Biochemist: What surface does the binder cover on this replication initiation protein, or the domain of it modelled here?

Structural biologist: A patch near the N-terminus, made of helices and adjoining loops. Every structure here is computed rather than measured, as is every verdict on whether binding rises, falls or holds.

Biochemist: The target sequence is: MVMPLDELEKRIFCYLPIGSNMMVNSKEICRTFDIKDPKTLRDIIHGMVMKGYLIGSSRRKGGGYYLIDDDDERAEAISSLESQVRKEQKRINILKNGNLNEFAKVASEVRNGRN

The starting minibinder, our first reference, is: MDSWDYQREPPDFSREEALEFAKKLKEIVERESEDPEFREKMIKRLDSLIEFFEKGGKEPKFKPLSVKPKSIKDVIFLQLLRMLVRLAERLAKQ

Predicted complex (target, then binder):
């Protein structure tokens, strides 16, 4: 069901608290494990989730990561991702349905300082 | 506004429960942390926390450890220390 973690992933996983109460912010994790930056950490965490590890995240108070412990935490982690998916779907729909001829006129107007 | 619904507090330990936990963690770290440099730094921090939990008074300053954990055991010990620091911060506000 879950795929195995590599050594760095195991260390990160064991550092994460159970539940969001004590979530660990990205900068602390990066410093503790010599990870270049929060983006690199986010990619590592993404990979761990894709391996089946239930890691939640929150942006409040500078953000952080935790091990999901109950259905409320599950719902919170999913809700953030669902909101992001809805935003991306909206962006896809706008790009998909835009009228190229009308946009060319808008682009000309903006370039001329009229928009 | 509703962001408070997703924030959770550290465990609801009394000062006495936090003290007992810190003493137990110190004993385990003394026996089971194999990296002497990390072990020494952990014990110094746990001793500061024990003093705070015993005596109360001023909130101790907790700086990040200068030595990074290399083993899974030491990572777990550091995570538990972090929990105790958060408890100390909460109790200091009471």
């Amino acid at each position: 069901m879950v795929m195995p973690l590599d050594e760095l992933e195991k260390r990160i996983f064991c550092y994460l608290p159970i539940g969001s109460n004590m979530m660990v912010n990205s900068k602390e994790i990066c410093r503790t494990f010599d990870i270049k930056d929060p983006k690199t950490l986010r990619d590592i965490i993404h990979g761990m989730v894709m391996k089946g590890y239930l890691i939640g995240s929150s942006r409040r108070k500078g953000g952080g990561y935790y091990l999901i412990d109950d259905d409320d935490e599950r719902a919170e982690a999913i809700s953030s991702l669902e909101s992001q998916v809805r935003k991306e779907q909206k962006r896809i729909n706008i790009l998909k349905n835009g009228n190229l001829n009308e946009f060319a006129k808008v682009a000309s107007e903006v370039r001329n300082g009229r928009n | 506004m509703d962001s408070w619904d997703y924030q959770r507090e550290p465990p609801d330990f009394s000062r006495e429960e936090a003290l007992e936990f810190a003493k137990k963690l110190k004993e385990i770290v003394e026996r089971e942390s194999e990296d002497p440099e990390f072990r020494e730094k952990m014990i110094k921090r746990l001793d500061s926390l024990i003093e705070f939990f015993e005596k109360g008074g001023k909130e101790p300053k907790f700086k990040p450890l200068s030595v990074k954990p290399k083993s899974i055991k030491d990572v777990i010990f550091l995570q538990l220390l972090r929990m105790l620091v958060r408890l100390a911060e909460r109790l200091a506000k009471q």

Each step modifies the reference, the best design so far. We begin with I76M, L78V and R86F in the binder's third helix. Do they impair predicted binding?

Structural biologist: The starting design has no reliable placement on the target, so the old residues have no assignable contacts. Predicted binding is left about the same. The variant is equally unsettled, and the reference stands.

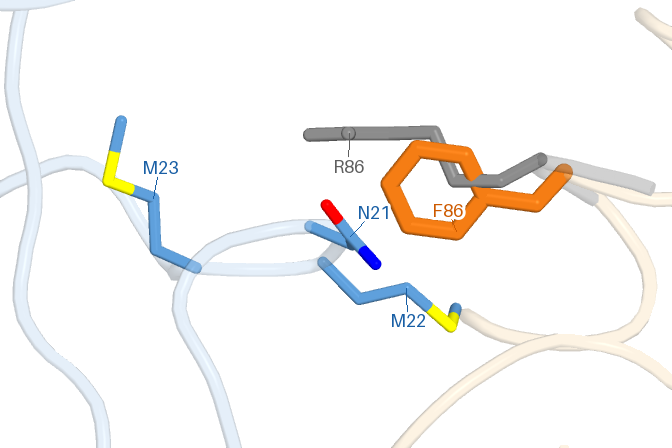
R86F near target Asn21, Met22 and Met23, with the old side chain in gray, the new in orange and target residues in blue. In every panel, a dashed line is a polar contact in that particular model; the discussion ignores those that don't recur across predictions.

Biochemist: Is predicted binding enhanced by Y6D, in a binder loop with no known partner?

Structural biologist: No, it is essentially unaltered. Trading the aromatic ring for an acid still yields no definite pose, so we keep the reference.

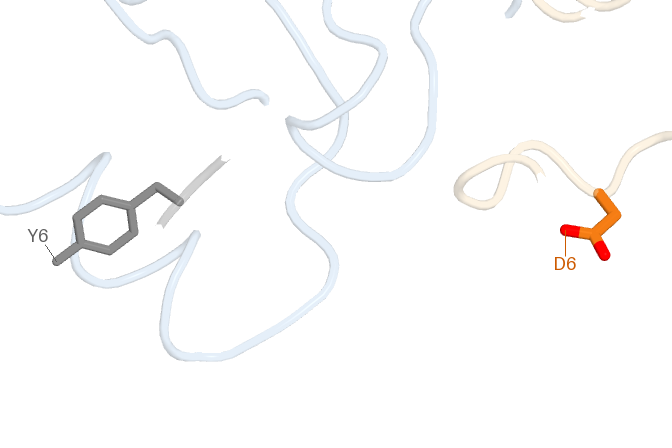
Y6D, with the old binder laid onto the new pose and no target residue close enough to draw.

Biochemist: Rate L78V alone, again with no contacts to go on.

Structural biologist: Harmful, the prediction says, and it is dropped. Valine suits helices less than leucine does, but without a trustworthy pose that explanation is a guess.

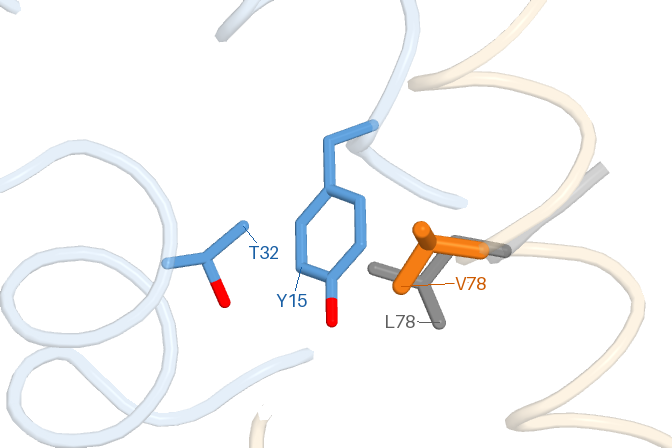
L78V beside target Tyr15 and Thr32.

Biochemist: L78A and M83Q replace two third-helix residues whose partners are unknown. Is this variant expected to retain less affinity than the reference?

Structural biologist: No, it is predicted to hold more, and becomes the reference. A pose emerges, with binder Ala78 grazing target Tyr15 and binder Gln83 brushing target Pro17 and Met22. Less bulk at 78 may let the helix settle, though either replacement could be responsible.

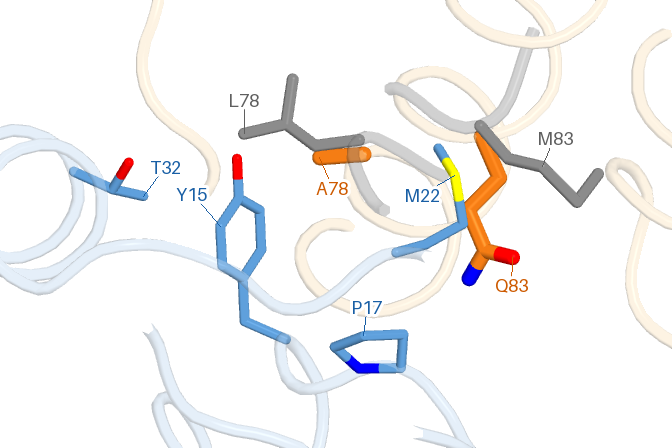
L78A and M83Q with target Tyr15, Pro17, Met22 and Thr32.

Biochemist: Binder Ile76, on that helix, now rests against target Cys14. Assess whether I76A damages binding.

Structural biologist: It does; predicted binding suffers badly, and the pose becomes uncertain. Alanine's methyl group is probably too small to cover the rather hydrophobic cysteine. Ile76 stays.

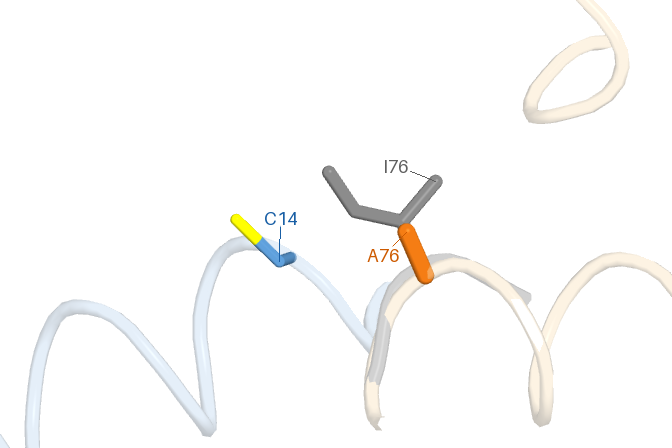
I76A opposite target Cys14.

Biochemist: Binder Gln7, in a loop, has no lasting target contact. In the helix, Val75 lies against target Arg11, Cys14, Tyr15 and Phe33, and Gln79 against Tyr15. With Q7M, V75A and Q79G, would you call the binder stronger or weaker?

Structural biologist: Stronger, as modelled, and all three enter the reference. Met7 still finds no steady partner, Ala75 keeps target Arg11 and Phe33, and Gly79 only skims Tyr15. Binder Arg82 now reaches Tyr15, and binder Pro69 meets Phe33. The backbone hydrogen bond to target Arg11 passes from binder Lys70 to Pro69, while binder Ile72 leaves Arg11. Smaller helix residues may allow a closer fit, but none is tested alone.

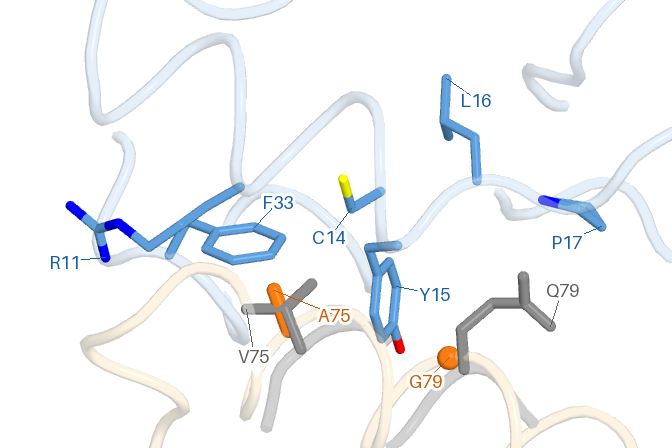
V75A and Q79G among target Arg11, Cys14, Tyr15, Pro17 and Phe33.

Biochemist: In the loop before that helix, binder Pro64 lightly touches target Arg31. Binder Lys68 hydrogen-bonds to the Arg31 backbone, lies against Thr32 and Asp34, and forms a salt bridge with Asp34. Do P64K and K68Y impair binding?

Structural biologist: Yes, predicted binding is severely impaired, and no dependable pose remains. Tyrosine cannot supply the salt bridge, and a lysine at 64 could repel Arg31. We keep neither.

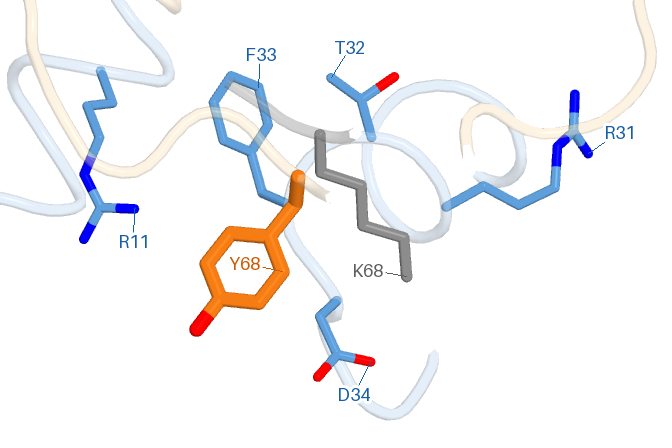
K68Y near target Arg31, Thr32, Phe33 and Asp34.

Biochemist: K68Q changes the same lysine, and K70E changes a loop neighbor that grazes target Arg11. Does the pair enhance binding?

Structural biologist: No, it is greatly diminished in the prediction, so the reference holds. Binder Gln68 lies on target Phe33 without the lysine's bonds, and Glu70 still only grazes Arg11. The lost charge pairing is a plausible cause, though both replacements may contribute.

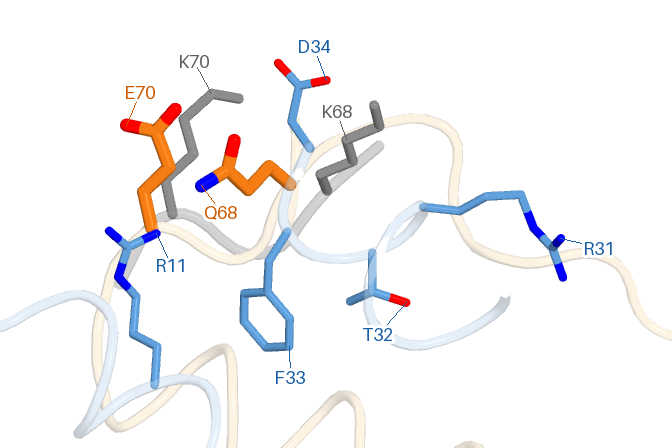
K68Q and K70E with target Arg11, Arg31, Thr32, Phe33 and Asp34.

Biochemist: Rate K68E by itself, reversing the charge that faces target Asp34.

Structural biologist: Very harmful, most likely; the model can no longer place the binder with confidence. This isolates position 68, where an acid presumably turns attraction into repulsion. Lys68 stays.

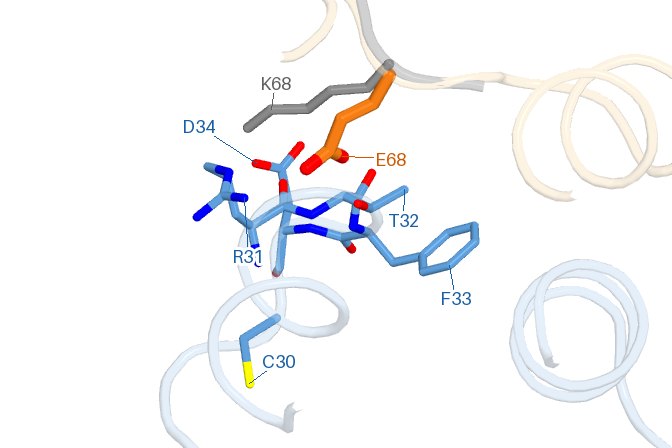
K68E laid onto the earlier pose, near target Arg31, Thr32, Phe33 and Asp34.

Biochemist: Binder Glu9, in a loop, contacts target Ile18, and binder Ala78 sits against target Tyr15. Does a variant with E9N and A78P retain less affinity?

Structural biologist: Yes, far less is predicted, with no settled pose, and it is discarded. Proline lacks the backbone NH a helix needs, making it the natural suspect, but the shorter Asn9 may also matter.

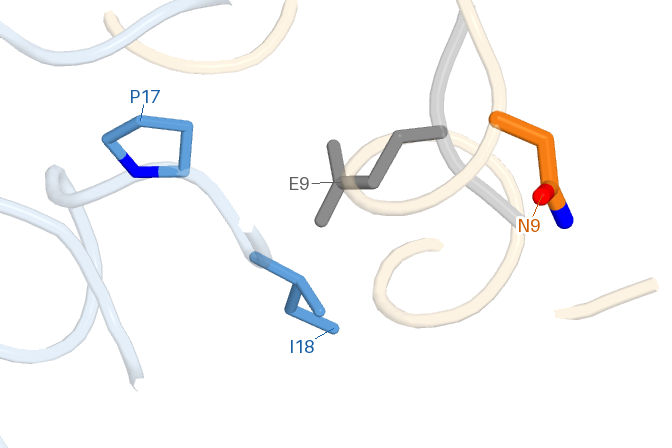
E9N laid onto the earlier pose, beside target Pro17 and Ile18.

Biochemist: Assess whether K68G, I76P and Q83N damage binding. The old residues meet target Arg31, Thr32 and Asp34 from position 68, Cys14 from 76, and Pro17 and Met22 from 83.

Structural biologist: They do; computed binding suffers greatly, and we keep the reference. The pose shifts. Gly68 just brushes Thr32, Pro76 still meets Cys14, and Asn83 hardly reaches Met22. Binder Met7 gains target Tyr15 and a backbone hydrogen bond with Ile18, which binder Arg8 also contacts. However, binder Pro69 loses Thr32, Ala75 loses Phe33, and Arg82 loses its bond to the Met22 backbone. The new contacts seem unable to offset a missing salt bridge and a possibly distorted helix.

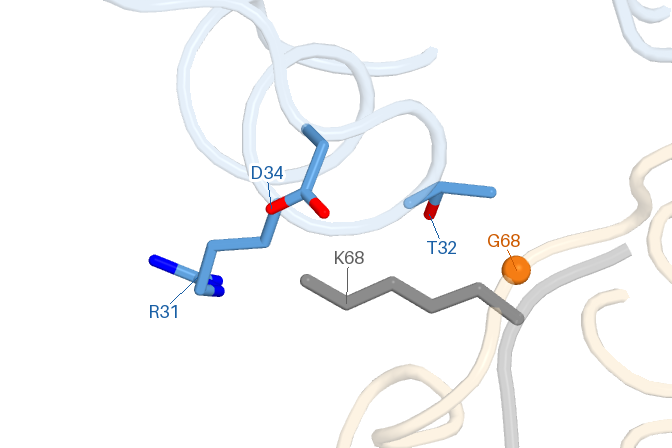
K68G near target Arg31, Thr32 and Asp34.

Biochemist: Binder Ala75 nestles against target Arg11 and Phe33. Further along the helix, Arg82 lies on target Tyr15 and Val24, hydrogen-bonds to the backbones of Met22 and Met23, and forms a salt bridge with Glu28. Would A75E with R82V give a stronger or weaker binder?

Structural biologist: Much weaker by prediction, with no convincing pose, so both are dropped. Valine has neither arginine's reach nor its polar tip, and glutamate may crowd position 75. Their effects cannot be separated.

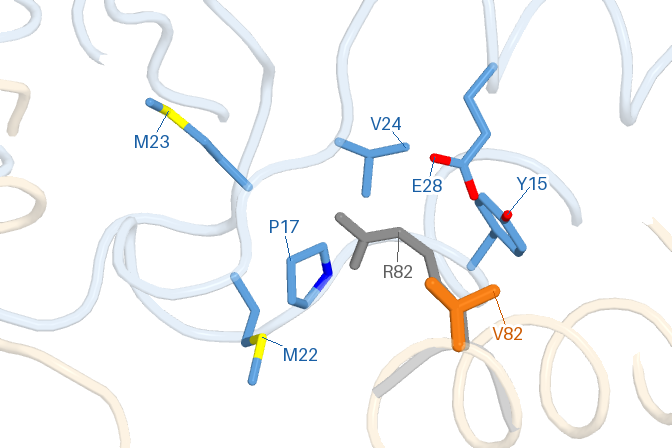
R82V laid onto the earlier pose, with target Tyr15, Met22, Met23, Val24 and Glu28.

Biochemist: Binder Arg86, also in the helix, leans on target Met22. Does R86V impair binding?

Structural biologist: No, it improves predicted binding and joins the reference. Val86 keeps the contact, and a compact nonpolar group may suit methionine better than a long charged one. Elsewhere, binder Lys68 loses its packing against target Asp34 and binder Glu9 nears the like-charged target Asp69; neither explains the gain.

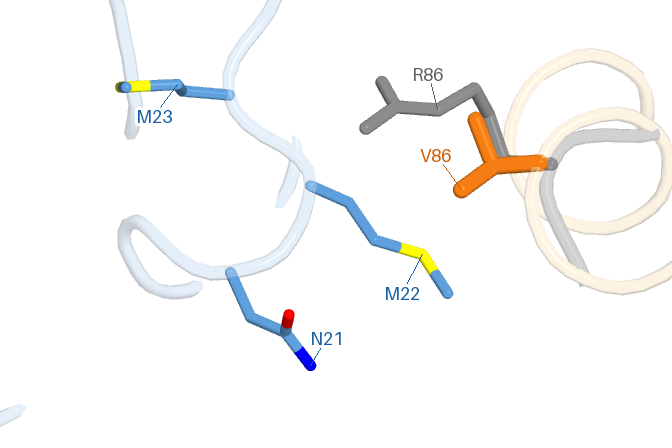
R86V beside target Asn21, Met22 and Met23.

Biochemist: Binder Gln83 also rests on target Met22. Is binding enhanced by Q83R?

Structural biologist: No, it is essentially unaltered in the model, so Gln83 stays. Arginine keeps that contact, and binder Glu9 moves away from target Asp69. Either polar side chain can apparently lay its carbon stem on the methionine.

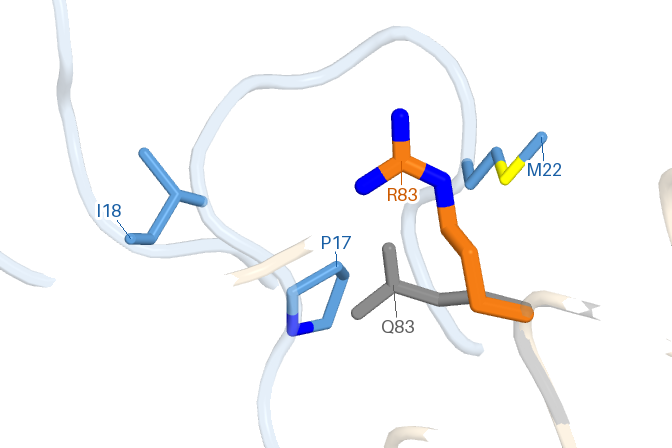
Q83R with target Pro17, Ile18 and Met22.

Biochemist: Rate R8K with Q83M. Binder Arg8, in a loop, lies against target Ile18, and Gln83 against Met22.

Structural biologist: Very harmful, the prediction says, and neither is kept. Both contacts persist, and binder Lys68 packs against target Asp34 again, while binder Arg82 loses target Tyr15. These modest changes do not readily explain so large a drop.

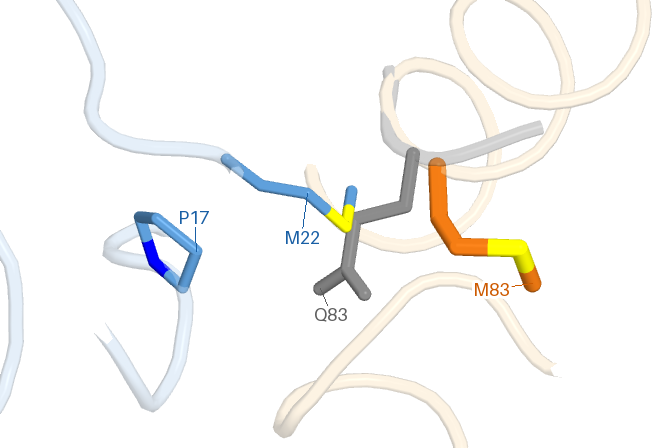
Q83M near target Pro17 and Met22.

Biochemist: Binder Ile76 still covers target Cys14. Does the I76F variant retain less affinity than the reference?

Structural biologist: No, it is predicted to hold more, and becomes the reference. Phe76 stays on Cys14. Binder Glu9 contacts target Ile18 and leaves Asp69, and binder Ile72 gains target Glu7, although binder Pro69 loses its backbone bond to Arg11. Together with the alanine result, this suggests that Cys14 favors a large hydrophobic partner.

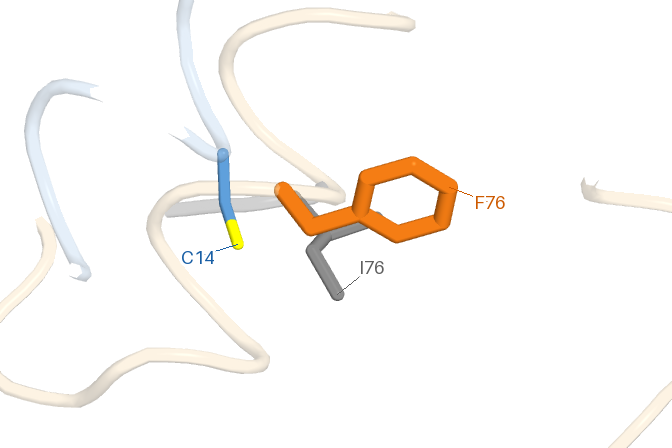
I76F against target Cys14.

Biochemist: Which design comes out best overall?

Structural biologist: That one, carrying Q7M, V75A, I76F, L78A, Q79G, M83Q and R86V. It is predicted to bind far better than the start, with a confidently modelled interface.

Its sequence is: MDSWDYMREPPDFSREEALEFAKKLKEIVERESEDPEFREKMIKRLDSLIEFFEKGGKEPKFKPLSVKPKSIKDAFFAGLLRQLVVLAERLAKQ

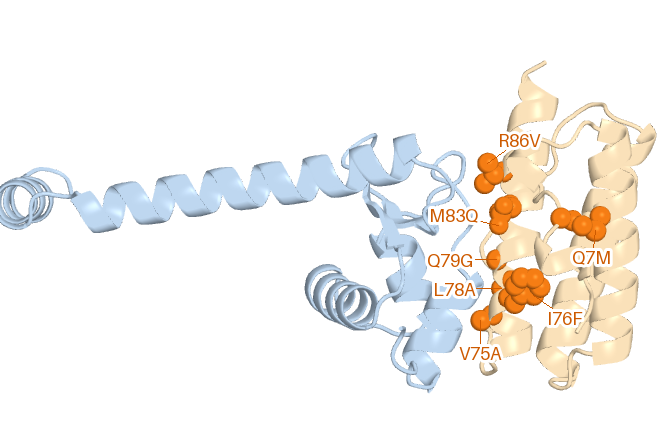
The final complex, with the target in pale blue, the binder in pale orange and side chains that differ from the start as orange spheres.

Biochemist: So what does this target want from a binder?

Structural biologist: The predictions favor a third helix with a large hydrophobic residue at 76 over target Cys14, and a compact nonpolar one at 86 on Met22. Small residues at 75, 78 and 79, near target Arg11, Phe33 and Tyr15, also fare well, though they arrive in combinations. Position 83 accepts glutamine or arginine.

Positive charges flank this core: binder Lys68 pairs with target Asp34, and binder Arg82 with target Glu28 and the nearby loop backbone. Binder Ile72 covers target Glu7, Lys10 and Cys14, and binder Arg90 hydrogen-bonds to Asn21. From the binder's loops, Glu9 and Pro11 meet target Ile18, Asn21 and Met22, while Pro64 and Pro69 meet Arg31, Thr32 and Phe33.

The predictions argue most directly against an acid at 68 or alanine at 76. On evidence from combined replacements, they also discourage other substitutes for Lys68, losing Arg82, and putting proline into the binding helix.